Interviewer: The target is a PTS EIIB type-2 domain-containing protein from Bacillota.

Target sequence: MKILVCCGSGLGSSFMIEMNIKKVLKDMNYEAEVDHCDLSSAAGSKADIYVGTRDIAGQLTSLGGKVVSLNSMIDLRELREKLAAVLQE

Starting minibinder: SDAEELAAFWNELLRRGEPPAGQFMALLMREAPGDQEILRALAEFFSAVDSGRLPPPSVARRIRPVFDRAMAEYRRLQ

Predicted structure:
Amino acid sequence: MKILVCCGSGLGSSFMIEMNIKKVLKDMNYEAEVDHCDLSSAAGSKADIYVGTRDIAGQLTSLGGKVVSLNSMIDLRELREKLAAVLQE
Amino acid sequence: SDAEELAAFWNELLRRGEPPAGQFMALLMREAPGDQEILRALAEFFSAVDSGRLPPPSVARRIRPVFDRAMAEYRRLQ
């Protein structure tokens, strides 16, 4: 299972989202590879789940994986809910 | 100011490359486990700095203790 964070806002924000995903997965006892990339590199990267904020999530829908669209990069309840849902599919 | 000092440290890590910046981010997030007030302030900080701006002084003051602890640990591991 590979989860790829795609963020248009910069490296700090991408790291934060990536770290929050790792924290939520640890709390769920779920093992997955989590990494980040810029949006232009996302098409060349294969992932099972693409994660991004709402402003760029529409650009991820064509990449062949499931898409998680976050309204807030810091809302851990939103992140947990959406990750749990997509991991159960 | 706190904002200038914290931004300068982060930008210096970015000049050194993604591995040092990623290492620091991991330490920083470890210091703020599940604290939504701190996470919000960190998000505001990085949103500003990623855009080439300074965060509001109140944001910098809010994250300063967590940032200082992460900086100390980062330097210790070097």

Designer: All structures and effects discussed here are a model's predictions, plausible but untested by experiment.

Interviewer: The first mutant changes the binder's proline 33 to glutamate. What happens?

Designer: Pro33 sits in a loop, with no lasting target contact. The replacement is expected to enhance affinity and becomes the running best. Glu33 makes no lasting contact either, though the binder's Ala26 now meets the target's Met19. The loop may let the neighboring helix settle differently.

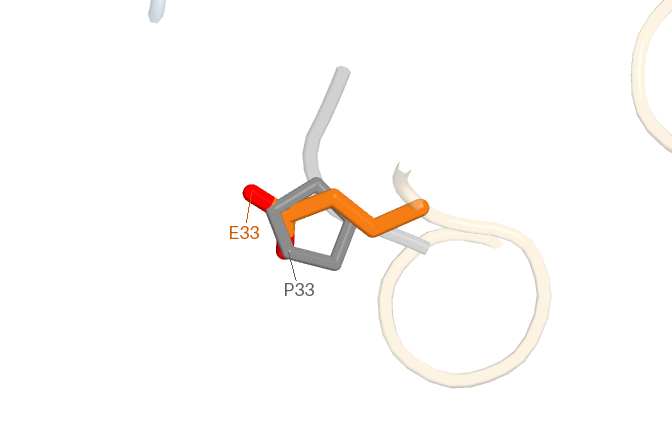
Proline 33 to glutamate, with no target residue nearby; close-ups show old side chains gray, new ones orange and target residues blue. Only one of the repeated predictions is pictured each time, with dashes for its possible hydrogen bonds; only those that persist from model to model count as bonds in the text.

Interviewer: What about glutamine 36 to asparagine with aspartate 50 to methionine?

Designer: Both are in helix 3. Gln36 grazes the target's Ile74. Asp50 lies against the target's Gly10 and hydrogen-bonds to Ser13 and the backbone of Gly12 and Ser13. Predicted affinity falls steeply, and the model cannot place the binder reliably. I suspect Met50, which cannot reproduce a carboxylate's hydrogen bonds.

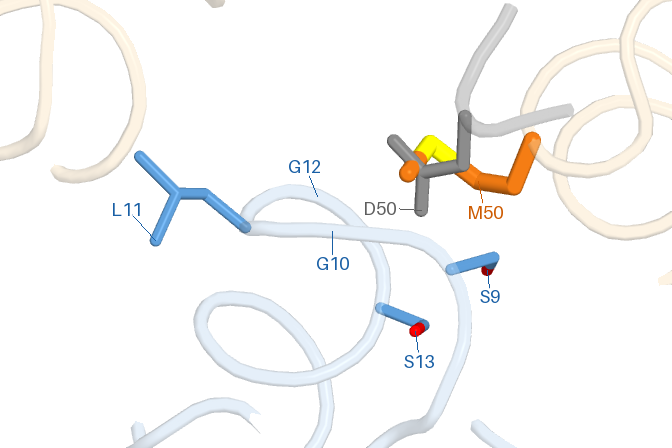
Aspartate 50 to methionine, beside target residues Ser9 through Ser13.

Interviewer: And glutamate 18 to serine?

Designer: The binder's Glu18, in helix 2, rests against the target's Leu11 and Phe15 and hydrogen-bonds to its His36. This mutant is less likely to bind, by the model. Serine only brushes Phe15 and His36, probably being too short to cover the hydrophobic surface or keep the bond.

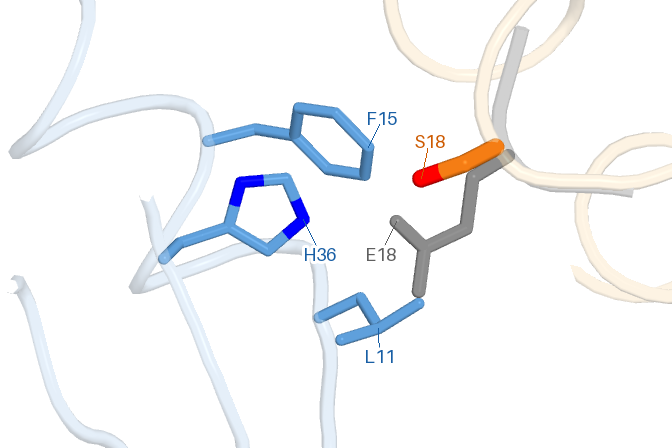
Glutamate 18 to serine, with the target's Leu11, Phe15 and His36.

Interviewer: Suppose we change glycine 22 to lysine and serine 51 to glutamate.

Designer: Gly22, in helix 2, skims the target's Phe15 and Met19, while Ser51 skims its Ser9. The pair is predicted to boost binding and joins the running best. Lys22 lays its hydrocarbon stem across Phe15 and Met19 and forms a salt bridge with the target's Glu18, although the binder's Ala21 leaves Phe15. Glu51 remains marginal, so lysine is the likelier contributor, though it is not tested alone.

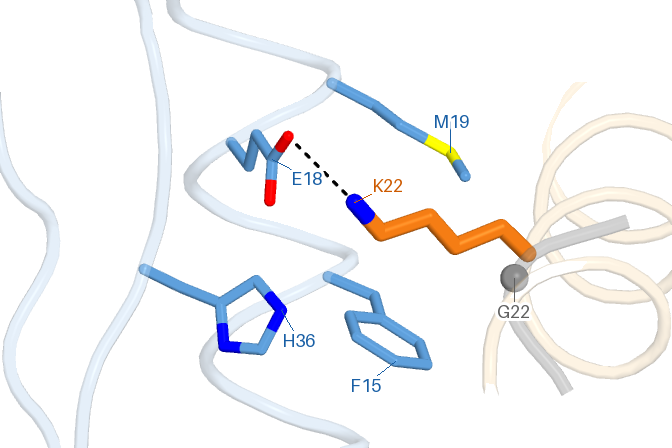
Glycine 22 to lysine, with the target's Phe15, Glu18, Met19 and His36.

Interviewer: How about leucine 14 to arginine, lysine 22 to glutamine, alanine 43 to leucine and aspartate 50 to glutamate?

Designer: Leu14, in helix 1, touches the target's Leu11, and Ala43, in helix 3, its Met16 and Met73. Lys22 and Asp50 hold the bridge and hydrogen bonds just described. Together the replacements are expected to reduce affinity greatly. Arg14 keeps Leu11 and Leu43 adds Ile74, but Gln22 loses Met19 and the bridge. Glu50 bonds to the backbone of Leu11 and Gly12 while losing Ser13, so even one extra carbon may misplace the carboxylate.

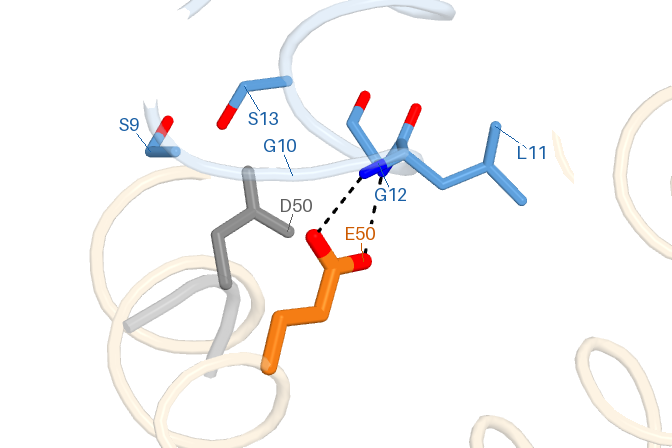
Aspartate 50 to glutamate, against the target's loop from Ser9 to Ser13.

Interviewer: What does isoleucine 38 to valine do?

Designer: Ile38, in helix 3, has no regular partner on the target. Predicted affinity stays about level, so isoleucine remains. Valine also makes no contact, and Asp50 losing its packing against the target's Ser9 seems to matter little.

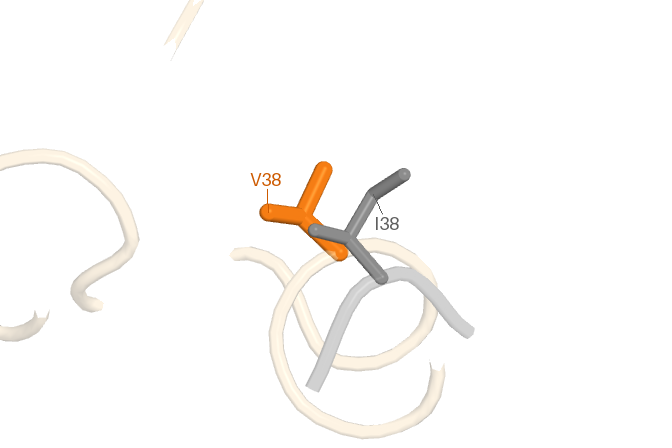
Isoleucine 38 to valine, with no target residue close enough to draw.

Interviewer: Take alanine 26 to threonine, glutamate 33 to methionine, glutamine 36 to serine and alanine 43 to valine.

Designer: On the target, Ala26 meets Met19, Glu33 grazes Lys23, Gln36 grazes Ile74, and Ala43 meets Met16 and Met73. The mutant is far less likely to bind, by the model. Thr26 hardly reaches Met19, which the binder's Met29 also loses. Met33 and Ser36 make no contact, and Val43 trades Met16 for Ile74. Branching near the backbone may suit these helical sites poorly, but no single replacement can be blamed.

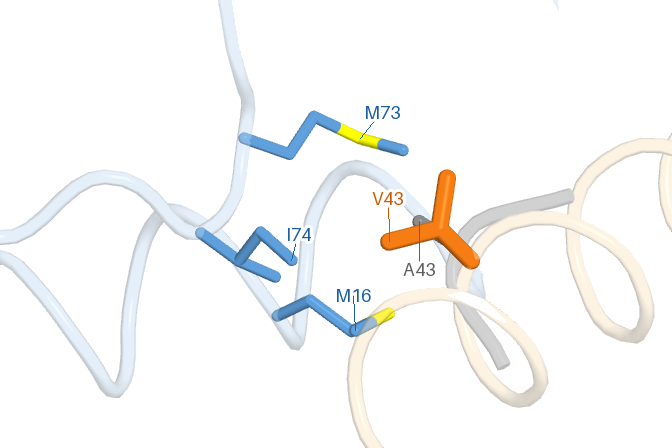
Alanine 43 to valine, with the target's Met16, Met73 and Ile74.

Interviewer: And glutamine 36 to arginine, leucine 42 to methionine, serine 47 to threonine and methionine 71 to arginine?

Designer: The helix 3 residues touch the target only lightly: Gln36 at Ile74, Leu42 at Met16, and Ser47 at Ser13 and Met73. Met71, in helix 4, makes no contact. Predicted affinity rises, and all four enter the running best. Met42 now presses against Met16, while the others gain no contacts. Methionine's flexible reach may explain the gain, although it is not isolated.

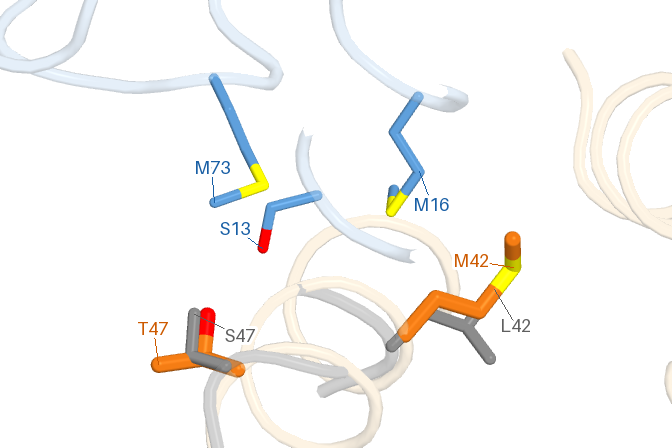
Serine 47 to threonine and leucine 42 to methionine, with the target's Ser13, Met16 and Met73.

Interviewer: What of methionine 25 to leucine, alanine 26 to tyrosine, arginine 40 to serine and methionine 42 to tyrosine?

Designer: Met25, in helix 2, spans the target's Gly12, Phe15, Met16 and Met19. Ala26 meets Met19, Arg40 brushes Ile74, and Met42 meets Met16. The set is predicted to diminish binding. Leu25 loses Gly12, while the other three keep their partners. Leucine may lack the reach, or the tyrosines may be too bulky.

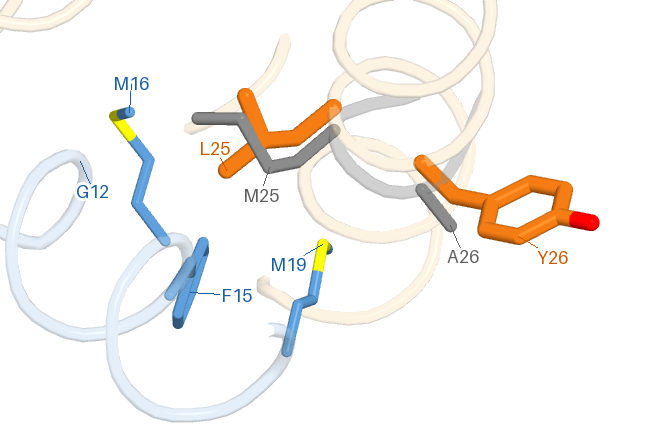
Methionine 25 to leucine and alanine 26 to tyrosine, with the target's Gly12, Phe15, Met16 and Met19.

Interviewer: Consider lysine 22 to threonine, methionine 29 to phenylalanine, phenylalanine 46 to valine and aspartate 50 to leucine.

Designer: Lys22 makes its salt bridge, Met29 touches the target's Met16, and Phe46 covers its Gly12. Asp50 now hydrogen-bonds to the target's Ser9, Leu11, Gly12 and Ser13. Predicted affinity drops sharply, and no trustworthy bound arrangement emerges. Removing both the bridging charge and the carboxylate is a plausible cause, though the other replacements may contribute.

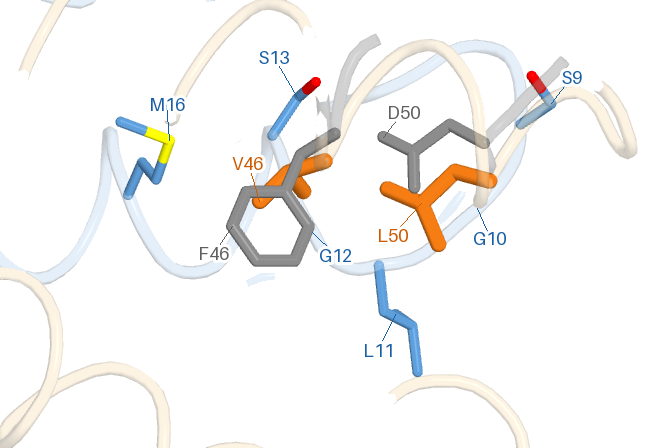
Aspartate 50 to leucine and phenylalanine 46 to valine, overlaid on the earlier pose, with the target's Ser9 through Ser13 and Met16.

Interviewer: How does alanine 26 to leucine fare with aspartate 50 to arginine?

Designer: Ala26 sits against the target's Met19, and Asp50 in the Ser9 to Ser13 loop. This is expected to reduce affinity severely. Leu26 keeps Met19, but Arg50 reaches only Ser9 and Gly10. The loop's backbone NH groups probably favor a compact negative group, and arginine is long and positive.

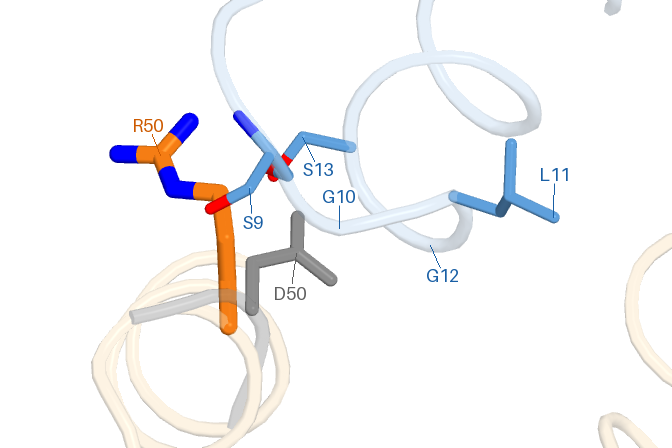
Aspartate 50 to arginine, next to the target's Ser9 through Ser13.

Interviewer: And tyrosine 74 to phenylalanine?

Designer: The binder's Tyr74, in helix 4, has no stable target contact. Predicted affinity hardly moves, and tyrosine stays. Phenylalanine makes none either, so the hydroxyl seems unimportant to the interface.

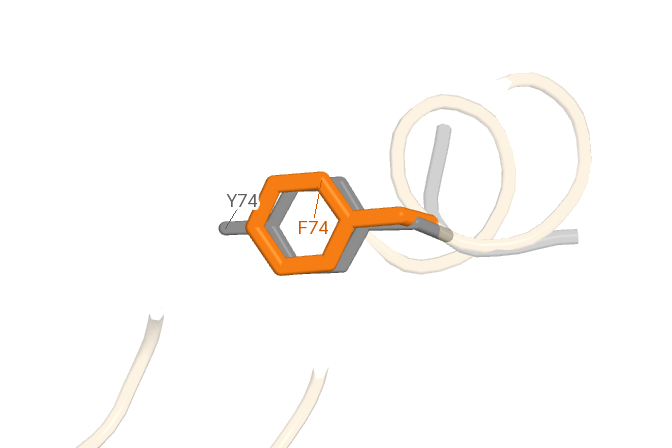
Tyrosine 74 to phenylalanine, with no target residue in range.

Interviewer: What about alanine 26 to proline with aspartate 50 to serine?

Designer: Again, these face the target's Met19 and its Ser9 to Ser13 loop. By the model, the mutant is much less likely to bind. Pro26 keeps Met19, but Ser50 holds only Ser9. The binder also loses Lys22's bridge, Trp10's contact with Phe15 and Met25's with Gly12. A hydroxyl probably cannot replace the carboxylate, and proline may distort helix 2.

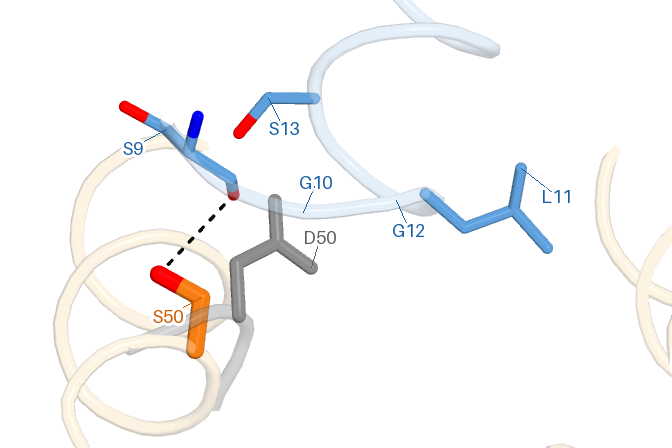
Aspartate 50 to serine, alongside the target's Ser9 through Ser13.

Interviewer: Does asparagine 11 to histidine matter?

Designer: Asn11, in helix 1, makes no persistent contact with the target. Expected affinity is essentially unchanged, so the running best stands. Histidine finds no partner either, which likely explains it.

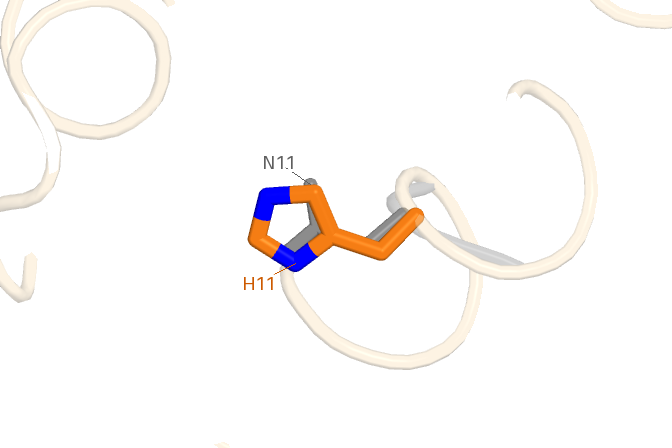
Asparagine 11 to histidine, with no target residue near enough to show.

Interviewer: Suppose we combine glutamate 18 to phenylalanine with alanine 43 to tryptophan.

Designer: The binder's Glu18 touches the target's Leu11 and Phe15 and bonds to its His36, while Ala43 touches Met73. The pair is predicted to diminish binding greatly. Phe18 keeps those neighbors without the hydrogen bond. Trp43 spreads over Ser13, Met16, Ile17, Met73 and Ile74, but Asp50 loses its bonds to Ser9 and Leu11. The large ring may wedge helix 3 out of position.

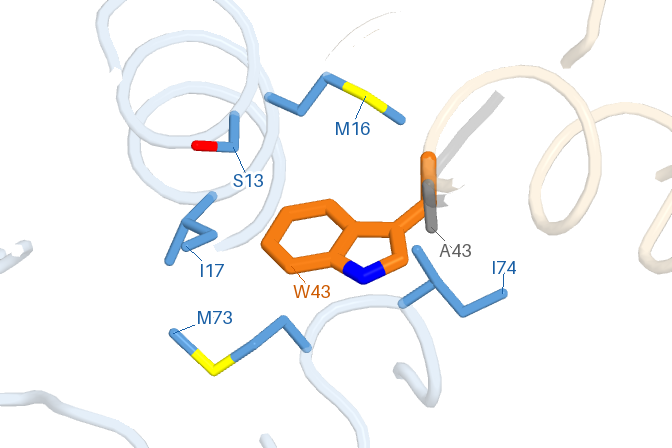
Alanine 43 to tryptophan, with the target's Ser13, Met16, Ile17, Met73 and Ile74.

Interviewer: And methionine 25 to tryptophan alone?

Designer: Met25 lies across the target's Gly12, Phe15, Met16 and Met19. Predicted affinity falls a long way. Trp25 loses Met19, as does Ala26; Lys22's bridge breaks, and Trp10 leaves Gly12. A rigid, bulky ring apparently cannot fit where a slender chain does.

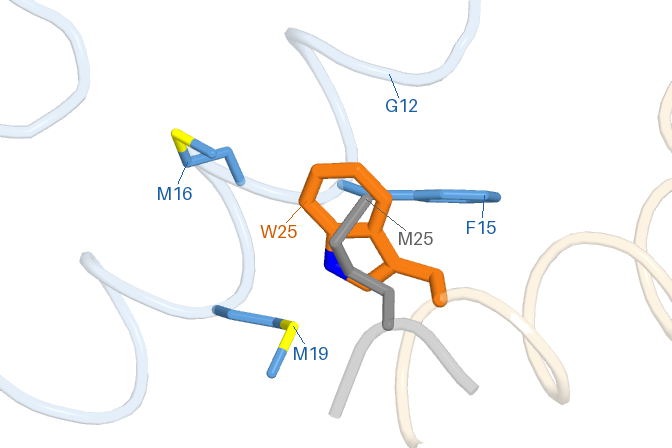
Methionine 25 to tryptophan, with the target's Gly12, Phe15, Met16 and Met19.

Interviewer: What happens with glutamate 18 to arginine and methionine 42 to glutamate?

Designer: The binder's Glu18 bonds to the target's His36 beside Leu11 and Phe15, and Met42 leans on its Met16. The replacements are expected to reduce affinity. Arg18 keeps those contacts, including the bond, but Glu42 only grazes Met16, and Asp50 loses its bond to Leu11. A charge beside hydrophobic Met16 may be the cost, though arginine could share the blame.

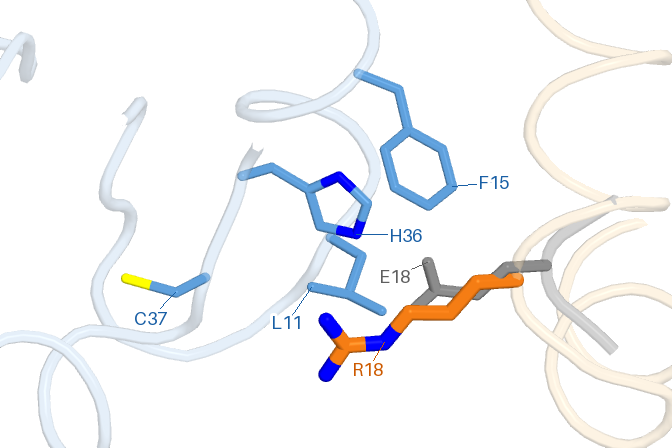
Glutamate 18 to arginine, with the target's Leu11, Phe15, His36 and Cys37.

Interviewer: And arginine 36 to asparagine?

Designer: The binder's Arg36 just skims the target's Ile74. The mutant is about as likely to bind, by the model, so arginine stays. Asparagine skims Ile74 too. This tolerance suggests that Met50 caused the earlier predicted collapse when paired with Asn36.

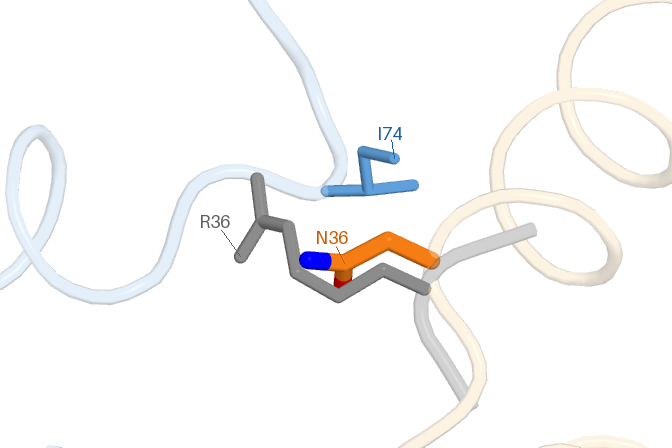
Arginine 36 to asparagine, with the target's Ile74.

Interviewer: Which design comes out best overall?

Designer: The one carrying Lys22, Glu33, Arg36, Met42, Thr47, Glu51 and Arg71. Its predicted affinity is far above the starting design's, and the model is confident of its interface.

Its sequence: SDAEELAAFWNELLRRGEPPAKQFMALLMREAEGDREILRAMAEFFTAVDEGRLPPPSVARRIRPVFDRARAEYRRLQ

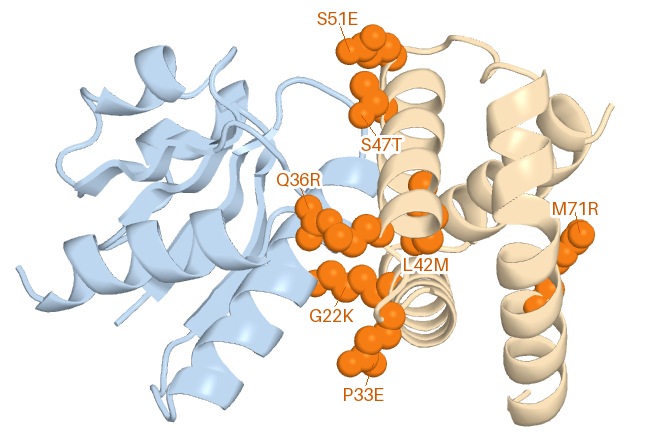
The final complex, target pale blue and binder pale orange, with side chains that differ from the start as orange spheres.

Interviewer: What does this target want from a binder?

Designer: The predictions favor aspartate at binder position 50, hydrogen-bonded into the target's Ser9 to Ser13 loop. Every mutant replacing it has much lower predicted affinity, though each carries other replacements too.

They also favor hydrophobic cover for the target's Gly12, Phe15, Met16 and Met19, from flexible methionines at 25, 29 and 42, aromatic Trp10 and Phe46, and small Ala26. The binder's Leu14, Leu39 and Ala43 cover the target's Leu11, Ile74 and Met73, respectively. Long charged side chains both pack and make polar bonds: the binder's Glu18 with the target's His36, and Lys22 with the target's Glu18.

Positions 11, 36, 38 and 74 tolerate the single replacements tried. The predictions argue against tryptophan at 25 and serine at 18 and, less directly, against enlarging the alanines at 26 and 43, placing a charge at 42 or giving up Asp50.